# Shaping a nanobody against a MerR family regulator

The target is a MerR family transcriptional regulator from Paenibacillus.

Target sequence: MSEFVTIDKLSTQIGLTSRTLRHWEAQGLFKSHREASSGWRIYDEHAILAIRITALLRKLDISIKDIGIVQFILRNPSLHKKNARSASFYN

Starting nanobody, numbered sequentially rather than by an antibody scheme: EVQLVESGGGLVQAGGSLRLSCVASGIDGDLDRMAWYRQPPGNERDWVATIEDETPYYADSVKGRFTVSRDNAKNTLYLQMNSLEPEDTATYYCWDPDRKIWGQGTLVTVSS

This is the structural model for those sequences.
Amino acid sequence: MSEFVTIDKLSTQIGLTSRTLRHWEAQGLFKSHREASSGWRIYDEHAILAIRITALLRKLDISIKDIGIVQFILRNPSLHKKNARSASFYN
Amino acid sequence: EVQLVESGGGLVQAGGSLRLSCVASGIDGDLDRMAWYRQPPGNERDWVATIEDETPYYADSVKGRFTVSRDNAKNTLYLQMNSLEPEDTATYYCWDPDRKIWGQGTLVTVSS
Repeated sequence: MSEFVTIDKLSTQIGLTSRTLRHWEAQGLFKSHREASSGWRIYDEHAILAIRITALLRKLDISIKDIGIVQFILRNPSLHKKNARSASFYN
Repeated sequence: EVQLVESGGGLVQAGGSLRLSCVASGIDGDLDRMAWYRQPPGNERDWVATIEDETPYYADSVKGRFTVSRDNAKNTLYLQMNSLEPEDTATYYCWDPDRKIWGQGTLVTVSS
């Protein structure tokens, strides 16, 4: 099983503040879990990858909105195959 | 400079209550997330409670008995401790993970 990384450790490793990571999560770019032994945010490997991709795209001046669209498409590959028409009754 | 100062500790009988305060001074910016830890005599520091963006989280051993809260106008973090047990005896510390500072601690002794 992959190990989780705390928000504080990840923040130090990537050079971003915890406030930035919390803001990006609030924008829907990835999700965290809560560590039972501390109550702090922890991230699995999928979230860490999404965070690192987000950080790279931000350095390329790609908007948070556009990053969110990319992350959504990557999580929902059937939208790509279904001609991205999405179920008309939802969006 | 940034300082965290705890107060409110003391001697209390089992079943009693105490309210701890942690006053933050010299803070430049917001106190988005804060926590309480405790160090029982002769043991390592253990997590007690966390408050992050108004949402509290608790260690199982204190859930239902302790309440963490924050008064942003006073830059003060509180820990209301009810139904105290001798196992709650410890020095209690507040922690600011964004600024990486601890308070000096306040001793709570619970007698049976």

Structures and outcomes alike are computed: a model's prediction, not an assay, settles each verdict.

## Step 1: R33H

In the binder's CDR1, R33 forms a salt bridge with target D8, hydrogen-bonds to S18, rests against W40 and lies near the like-charged R22. What does R33H do to affinity?

It reduces predicted affinity, and no reliable binding pose emerges. Histidine, shorter and mostly uncharged, probably cannot replace the bridge to D8. The starting design remains the reference, the best so far, on which each step builds.

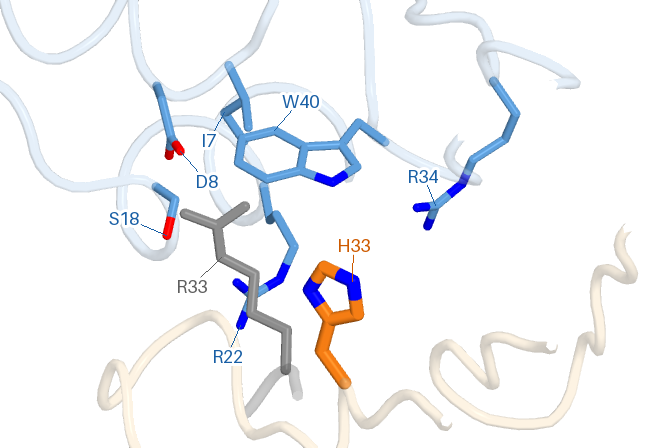
R33H near target D8, S18 and W40, with the old side chain gray, the new one orange and target residues blue. These views use one predicted model apiece and draw its polar contacts as dashes; the text counts only contacts that most of the models share.

## Step 2: E52P/D53E/W95M

In CDR2, binder E52 pairs with target R34 and R41, and binder D53 with target R22; in CDR3, W95 grazes target W40. Should E52P/D53E/W95M be avoided?

Yes, predicted binding drops. The binder's placement becomes uncertain, perhaps because the charge pairs are disturbed, but no single substitution can be blamed.

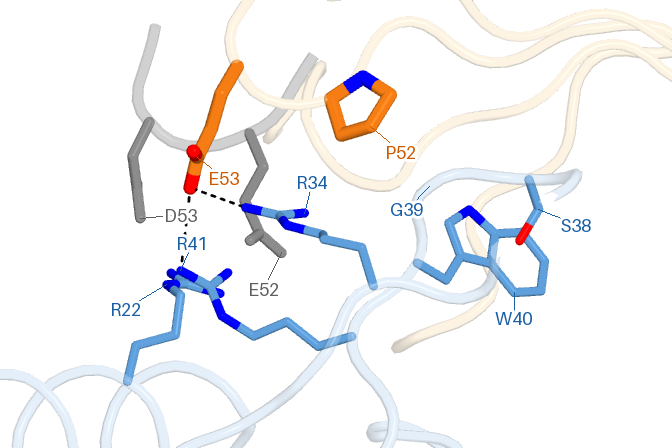
E52P/D53E near target R22, R34 and R41.

## Step 3: P56T

Binder P56, in CDR2, makes no lasting contact with the target. Should we worry that P56T might wreck binding?

No, it is predicted to enhance binding, and it joins the reference. Threonine makes no lasting contact either. Elsewhere, binder R33 settles against target S18 and R22, while binder D30 loses its salt bridge to target R19. Removing proline may let the loop adjust, but the contacts do not clearly explain the gain.

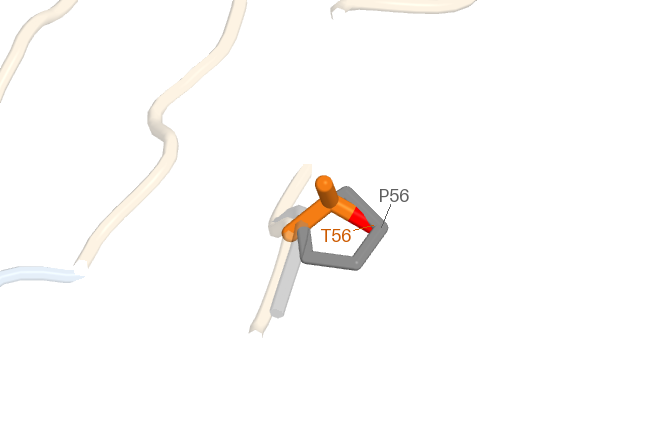
P56T, with no target residue close enough to draw.

## Step 4: R33E

Binder R33 still pairs with target D8 and lies against S18, R22 and W40. Can you predict the consequence of R33E for target engagement?

Much weaker engagement is expected. The model finds no convincing pose, plausibly because attraction to the acidic D8 turns into repulsion.

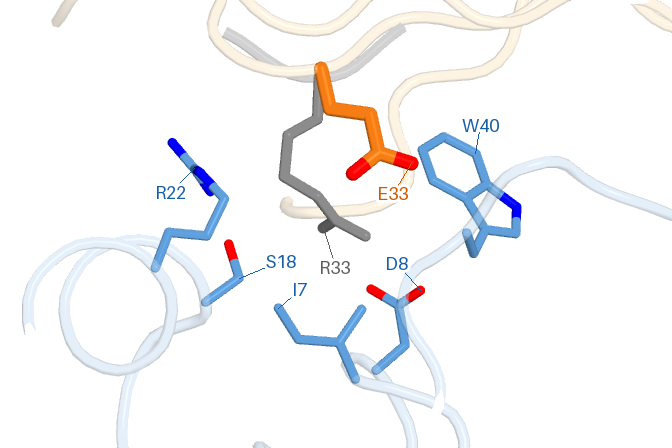
R33E, laid onto the earlier design's pose, near target D8, R22 and W40.

## Step 5: D32N

Binder D32, in CDR1, forms salt bridges with target R19 and R22. True or false: D32N changes binding very little?

False; modelled binding deteriorates sharply, leaving no dependable pose. Asparagine is about the size of aspartate but neutral, so the negative charge seems to be what these arginines need.

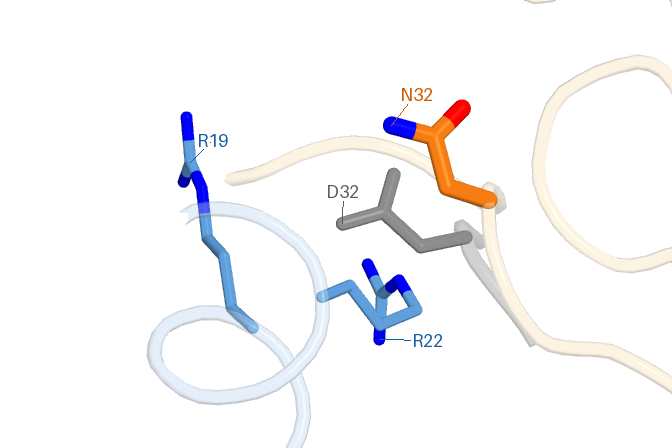
D32N beside target R19 and R22.

## Step 6: T55E

Binder T55, in CDR2, has no consistent partner on the target. What does T55E do to affinity?

It raises predicted affinity and is carried forward. The glutamate forms a salt bridge with target R34, its length and charge apparently recruiting an arginine that threonine could not engage.

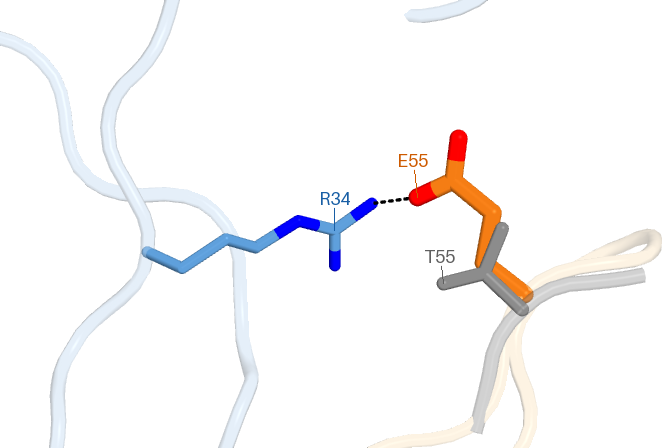
T55E beside target R34.

## Step 7: Y57V

Binder Y57, in CDR2, hydrogen-bonds to target R34 and leans on both R34 and G39. Should Y57V be avoided?

Yes, computed binding falls. Valine still touches both target residues but cannot make the hydrogen bond, which may account for some of the cost. Contacts also shift elsewhere: binder T50 meets target G39, and binder R33 no longer rests on target S18.

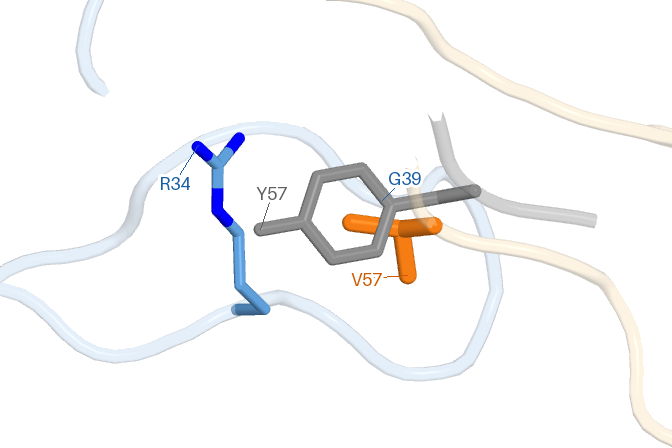
Y57V beside target R34 and G39.

## Step 8: A35D

Binder A35, in CDR1, sits against target W40. Is there reason to fear A35D?

Yes, binding is predicted to worsen greatly, and the binder cannot be placed with confidence. A larger, charged group probably fits poorly against the tryptophan ring, where it would have to shed water.

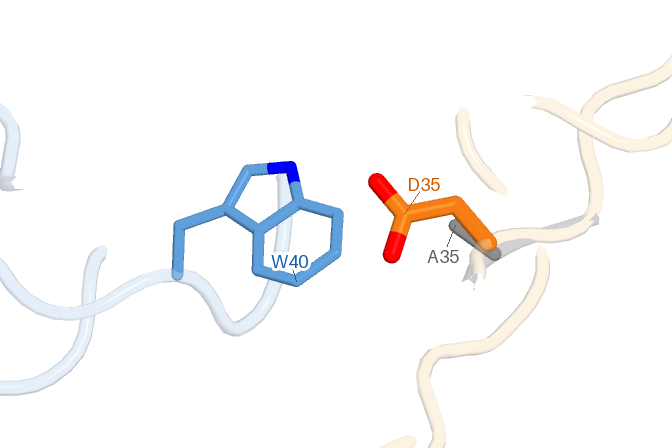
A35D, laid onto the earlier design's pose, beside target W40.

## Step 9: D53T

Binder D53 lies against target R22 and forms a salt bridge with it. What would you forecast for engagement with D53T?

The prediction is far weaker engagement, with no settled pose. Neutral threonine cannot supply the salt bridge, a likely cause of the loss.

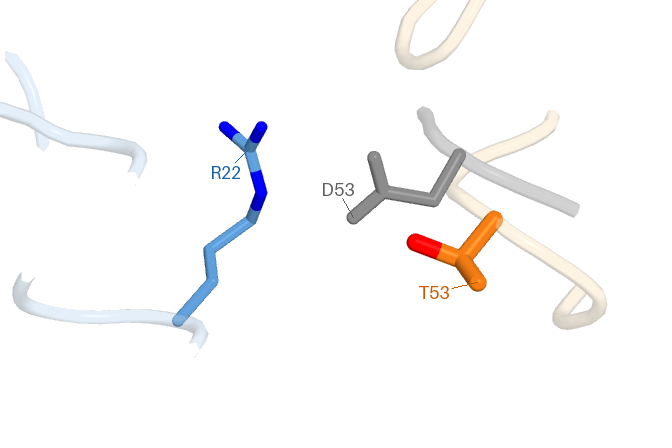
D53T beside target R22.

## Step 10: R33S

Binder R33 bridges to target D8 while touching S18, R22 and W40. True or false: compared with the reference, R33S makes little difference?

False; predicted binding deteriorates severely, and no trustworthy pose remains. With histidine, glutamate and serine all falling short, this position seems to need arginine's combination of reach and positive charge.

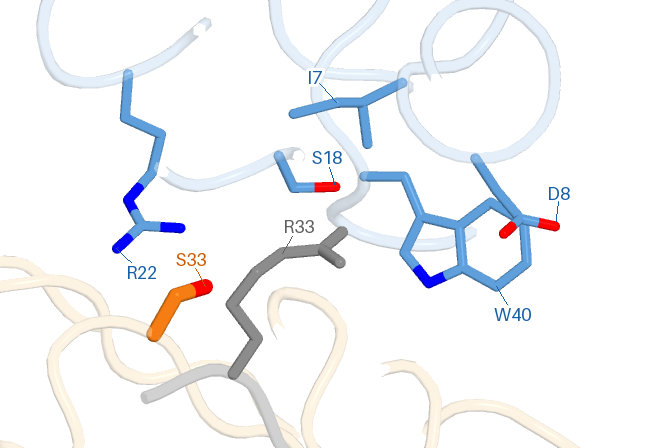
R33S near target D8, S18, R22 and W40.

## Step 11: E54D/Y57N/P97Q

In the binder's CDR2, E54 has no regular target contact, while Y57 hydrogen-bonds to target R34 and touches G39. In CDR3, P97 rests on target W40. What does E54D/Y57N/P97Q do to affinity?

It raises modelled affinity, and all three substitutions enter the reference. Binder D54 has no partner, and N57 only brushes target R34 and G39. Binder Q97 keeps the contact with target W40 and adds a hydrogen bond to D8. Elsewhere, binder E52 loses its bridge to target R34, and binder D98 its hydrogen bond to target S18. The new bond to D8 may outweigh these losses, but this step isolates none of the three.

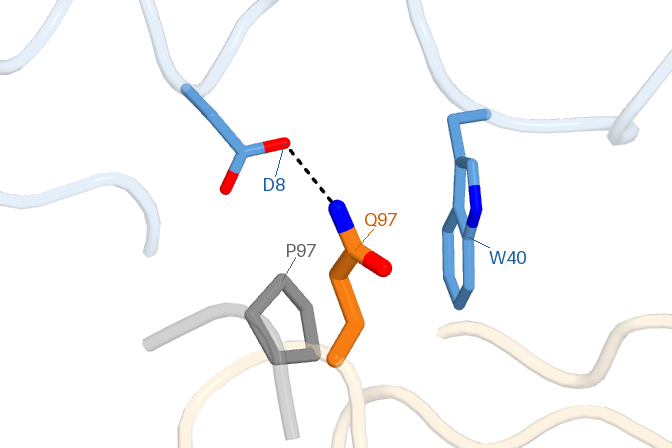
P97Q beside target D8 and W40.

## Step 12: E55S

Binder E55 holds a salt bridge to target R34. Should we steer clear of E55S?

Yes, binding is expected to drop. Serine scarcely reaches R34, and although binder E52 regains its bridge to that arginine and binder N57 closes against it, they apparently do not compensate. This supports the inference from step 6 that a long acid suits position 55.

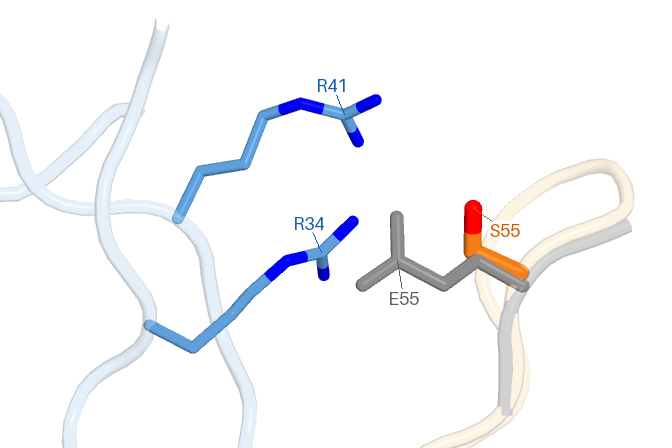
E55S near target R34 and R41.

## Step 13: E52N

Binder E52 nestles among target R22, W40 and R41, forming a salt bridge with R41. Should E52N worry us?

Yes, predicted binding is far worse, and the pose is unresolved. A shorter, neutral amide presumably neither fills this space nor offsets the surrounding positive charge.

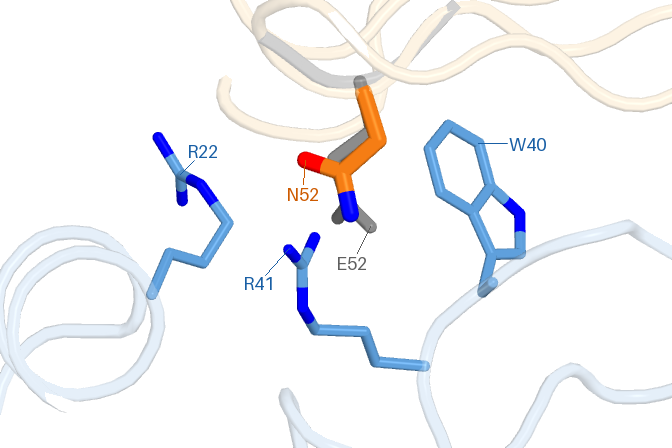
E52N, laid onto the earlier design's pose, near target R22, W40 and R41.

## Step 14: D54E

Binder D54 makes no sustained contact with the target. What do you expect for engagement when D54E restores the original residue?

Essentially no change is predicted, and the reference keeps D54. Glutamate finds no partner either, though binder D30 recovers its bridge to target R19. The gain in step 11 therefore probably comes from Y57N, P97Q or both.

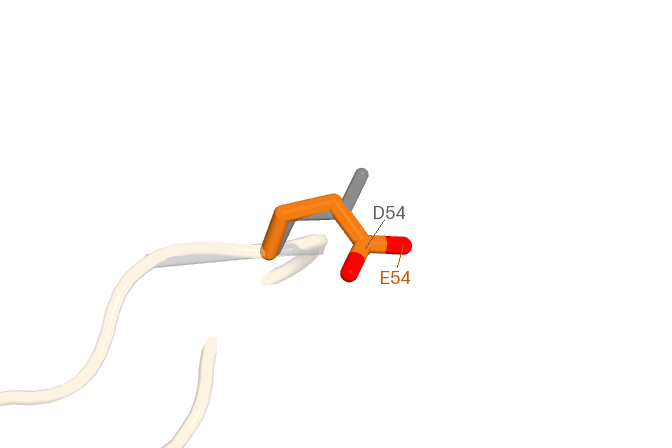
D54E, with no target residue near enough to show.

## Step 15: D53E

Binder D53 remains paired with target R22. True or false: D53E leaves binding much as it is?

False; computed binding deteriorates steeply, with no credible pose. The charge is unchanged, so the extra methylene probably misplaces the carboxylate or crowds R22. Together with D53T, this suggests that both charge and length matter here.

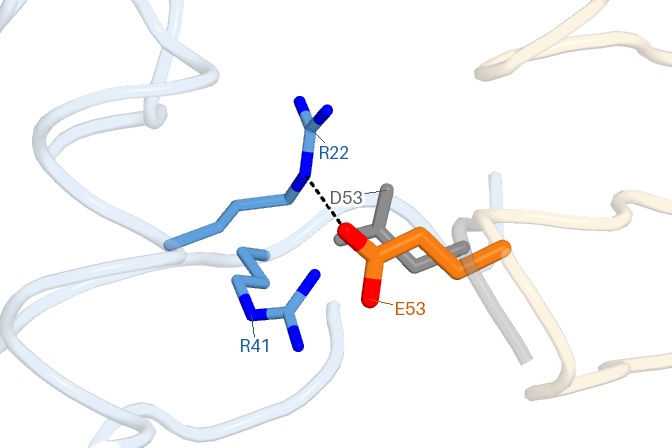
D53E near target R22 and R41.

## Step 16: D53R/E55K/Q97A

Binder D53 and E55 pair with target R22 and R34 respectively, while binder Q97 hydrogen-bonds to target D8 and touches W40. How does D53R/E55K/Q97A affect affinity?

It greatly reduces predicted affinity, and the model cannot settle on a pose. Positive side chains would now face target arginines, and alanine cannot make glutamine's hydrogen bond. Each could hurt, but their shares cannot be separated.

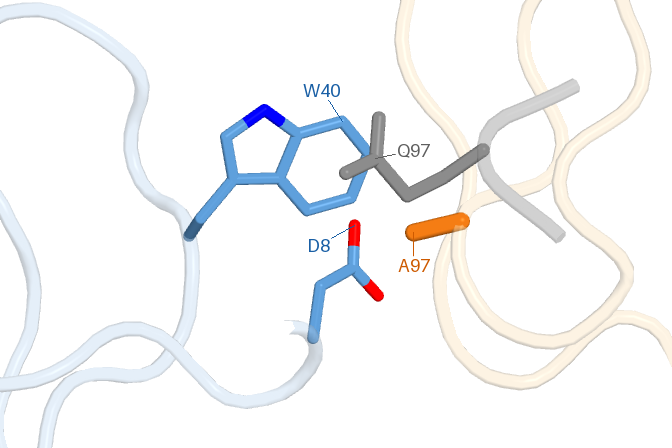
Q97A beside target D8 and W40.

## Step 17: R33Q/T50V/D98Q

Binder R33 pairs with target D8. Binder T50, in CDR2, hydrogen-bonds to the backbone of target S38 and touches G39 and W40, and binder D98, in CDR3, lies near the like-charged D8. Is R33Q/T50V/D98Q best avoided?

Yes, predicted binding drops a long way. Binder Q33 hydrogen-bonds to target S18 and touches W40 but lacks the salt bridge. Binder V50 keeps the packing without the backbone bond, and Q98 has no stable contact.

Other contacts rearrange too: some bonds form, but binder D32 loses its bridge to target R22, and framework W47 its bond to target S38. Any relief from removing the charge near D8 seems outweighed, though no one substitution is shown to be responsible.

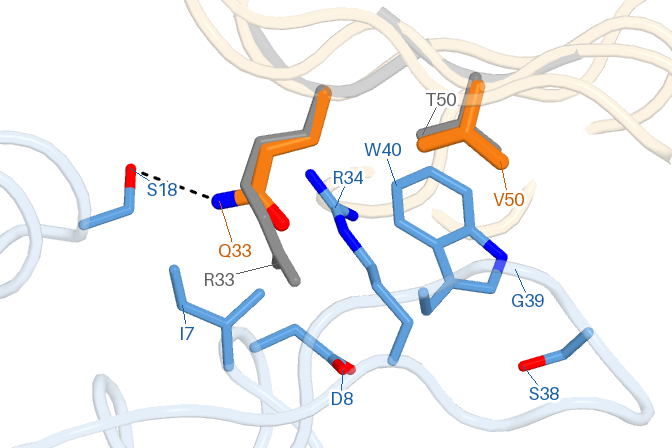
R33Q/T50V near target D8, S18, S38 and W40, with the old binder laid onto the new pose.

## Step 18: D30E

Binder D30, in CDR1, only skims target R19. Should we fear that D30E will spoil binding?

No, it seems to leave predicted binding alone, and the reference keeps D30. Glutamate touches R19 just as lightly, suggesting a peripheral position that accepts either acid.

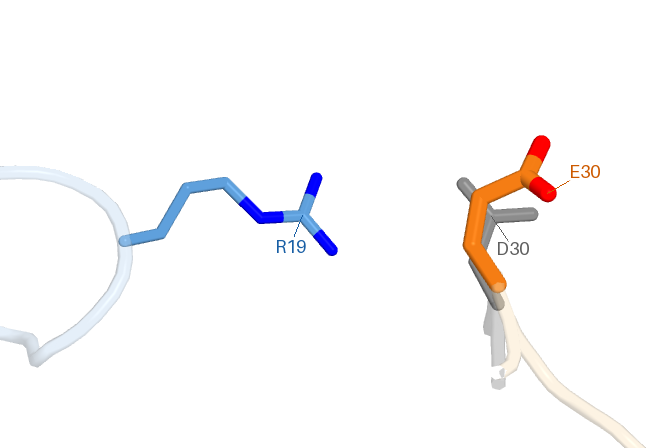
D30E beside target R19.

## What this target wants

The best design is the reference from step 11, carrying E54D/T55E/P56T/Y57N/P97Q. It is predicted to bind far better than the starting nanobody, with a confidently modelled interface.

Final sequence: EVQLVESGGGLVQAGGSLRLSCVASGIDGDLDRMAWYRQPPGNERDWVATIEDDETNYADSVKGRFTVSRDNAKNTLYLQMNSLEPEDTATYYCWDQDRKIWGQGTLVTVSS

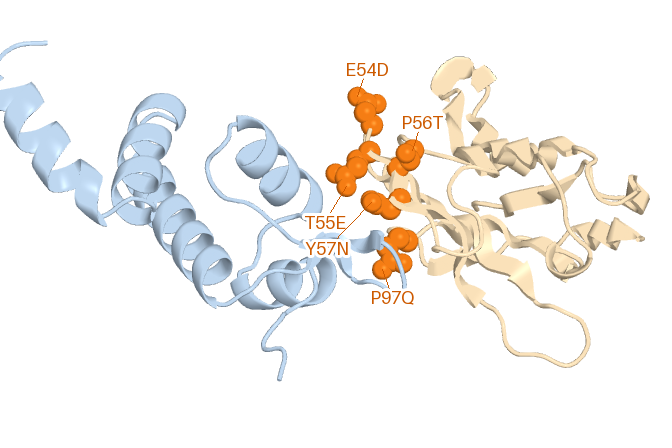
The final complex, with the target pale blue, the binder pale orange and side chains that differ from the start as orange spheres.

The predictions favor acids facing the target's arginines: binder D32 for R19 and R22, D53 for R22, E52 for R41, and E55 for R34. Length matters at binder position 53, where even glutamate fares badly, whereas positions 30 and 54 accept either acid.

Around target D8 and W40, they favor a long, positive arginine at binder position 33 and a small, nonpolar alanine at 35. The best design also has Q97 touching both target residues, and T50 and W47 hydrogen-bonding to the backbone of target S38, though none of these is tested alone. Threonine is preferred to proline at binder position 56, despite making no lasting contact.

The predictions argue against neutralizing or reversing the paired acids, replacing binder R33, or pressing an acid against target W40 from position 35.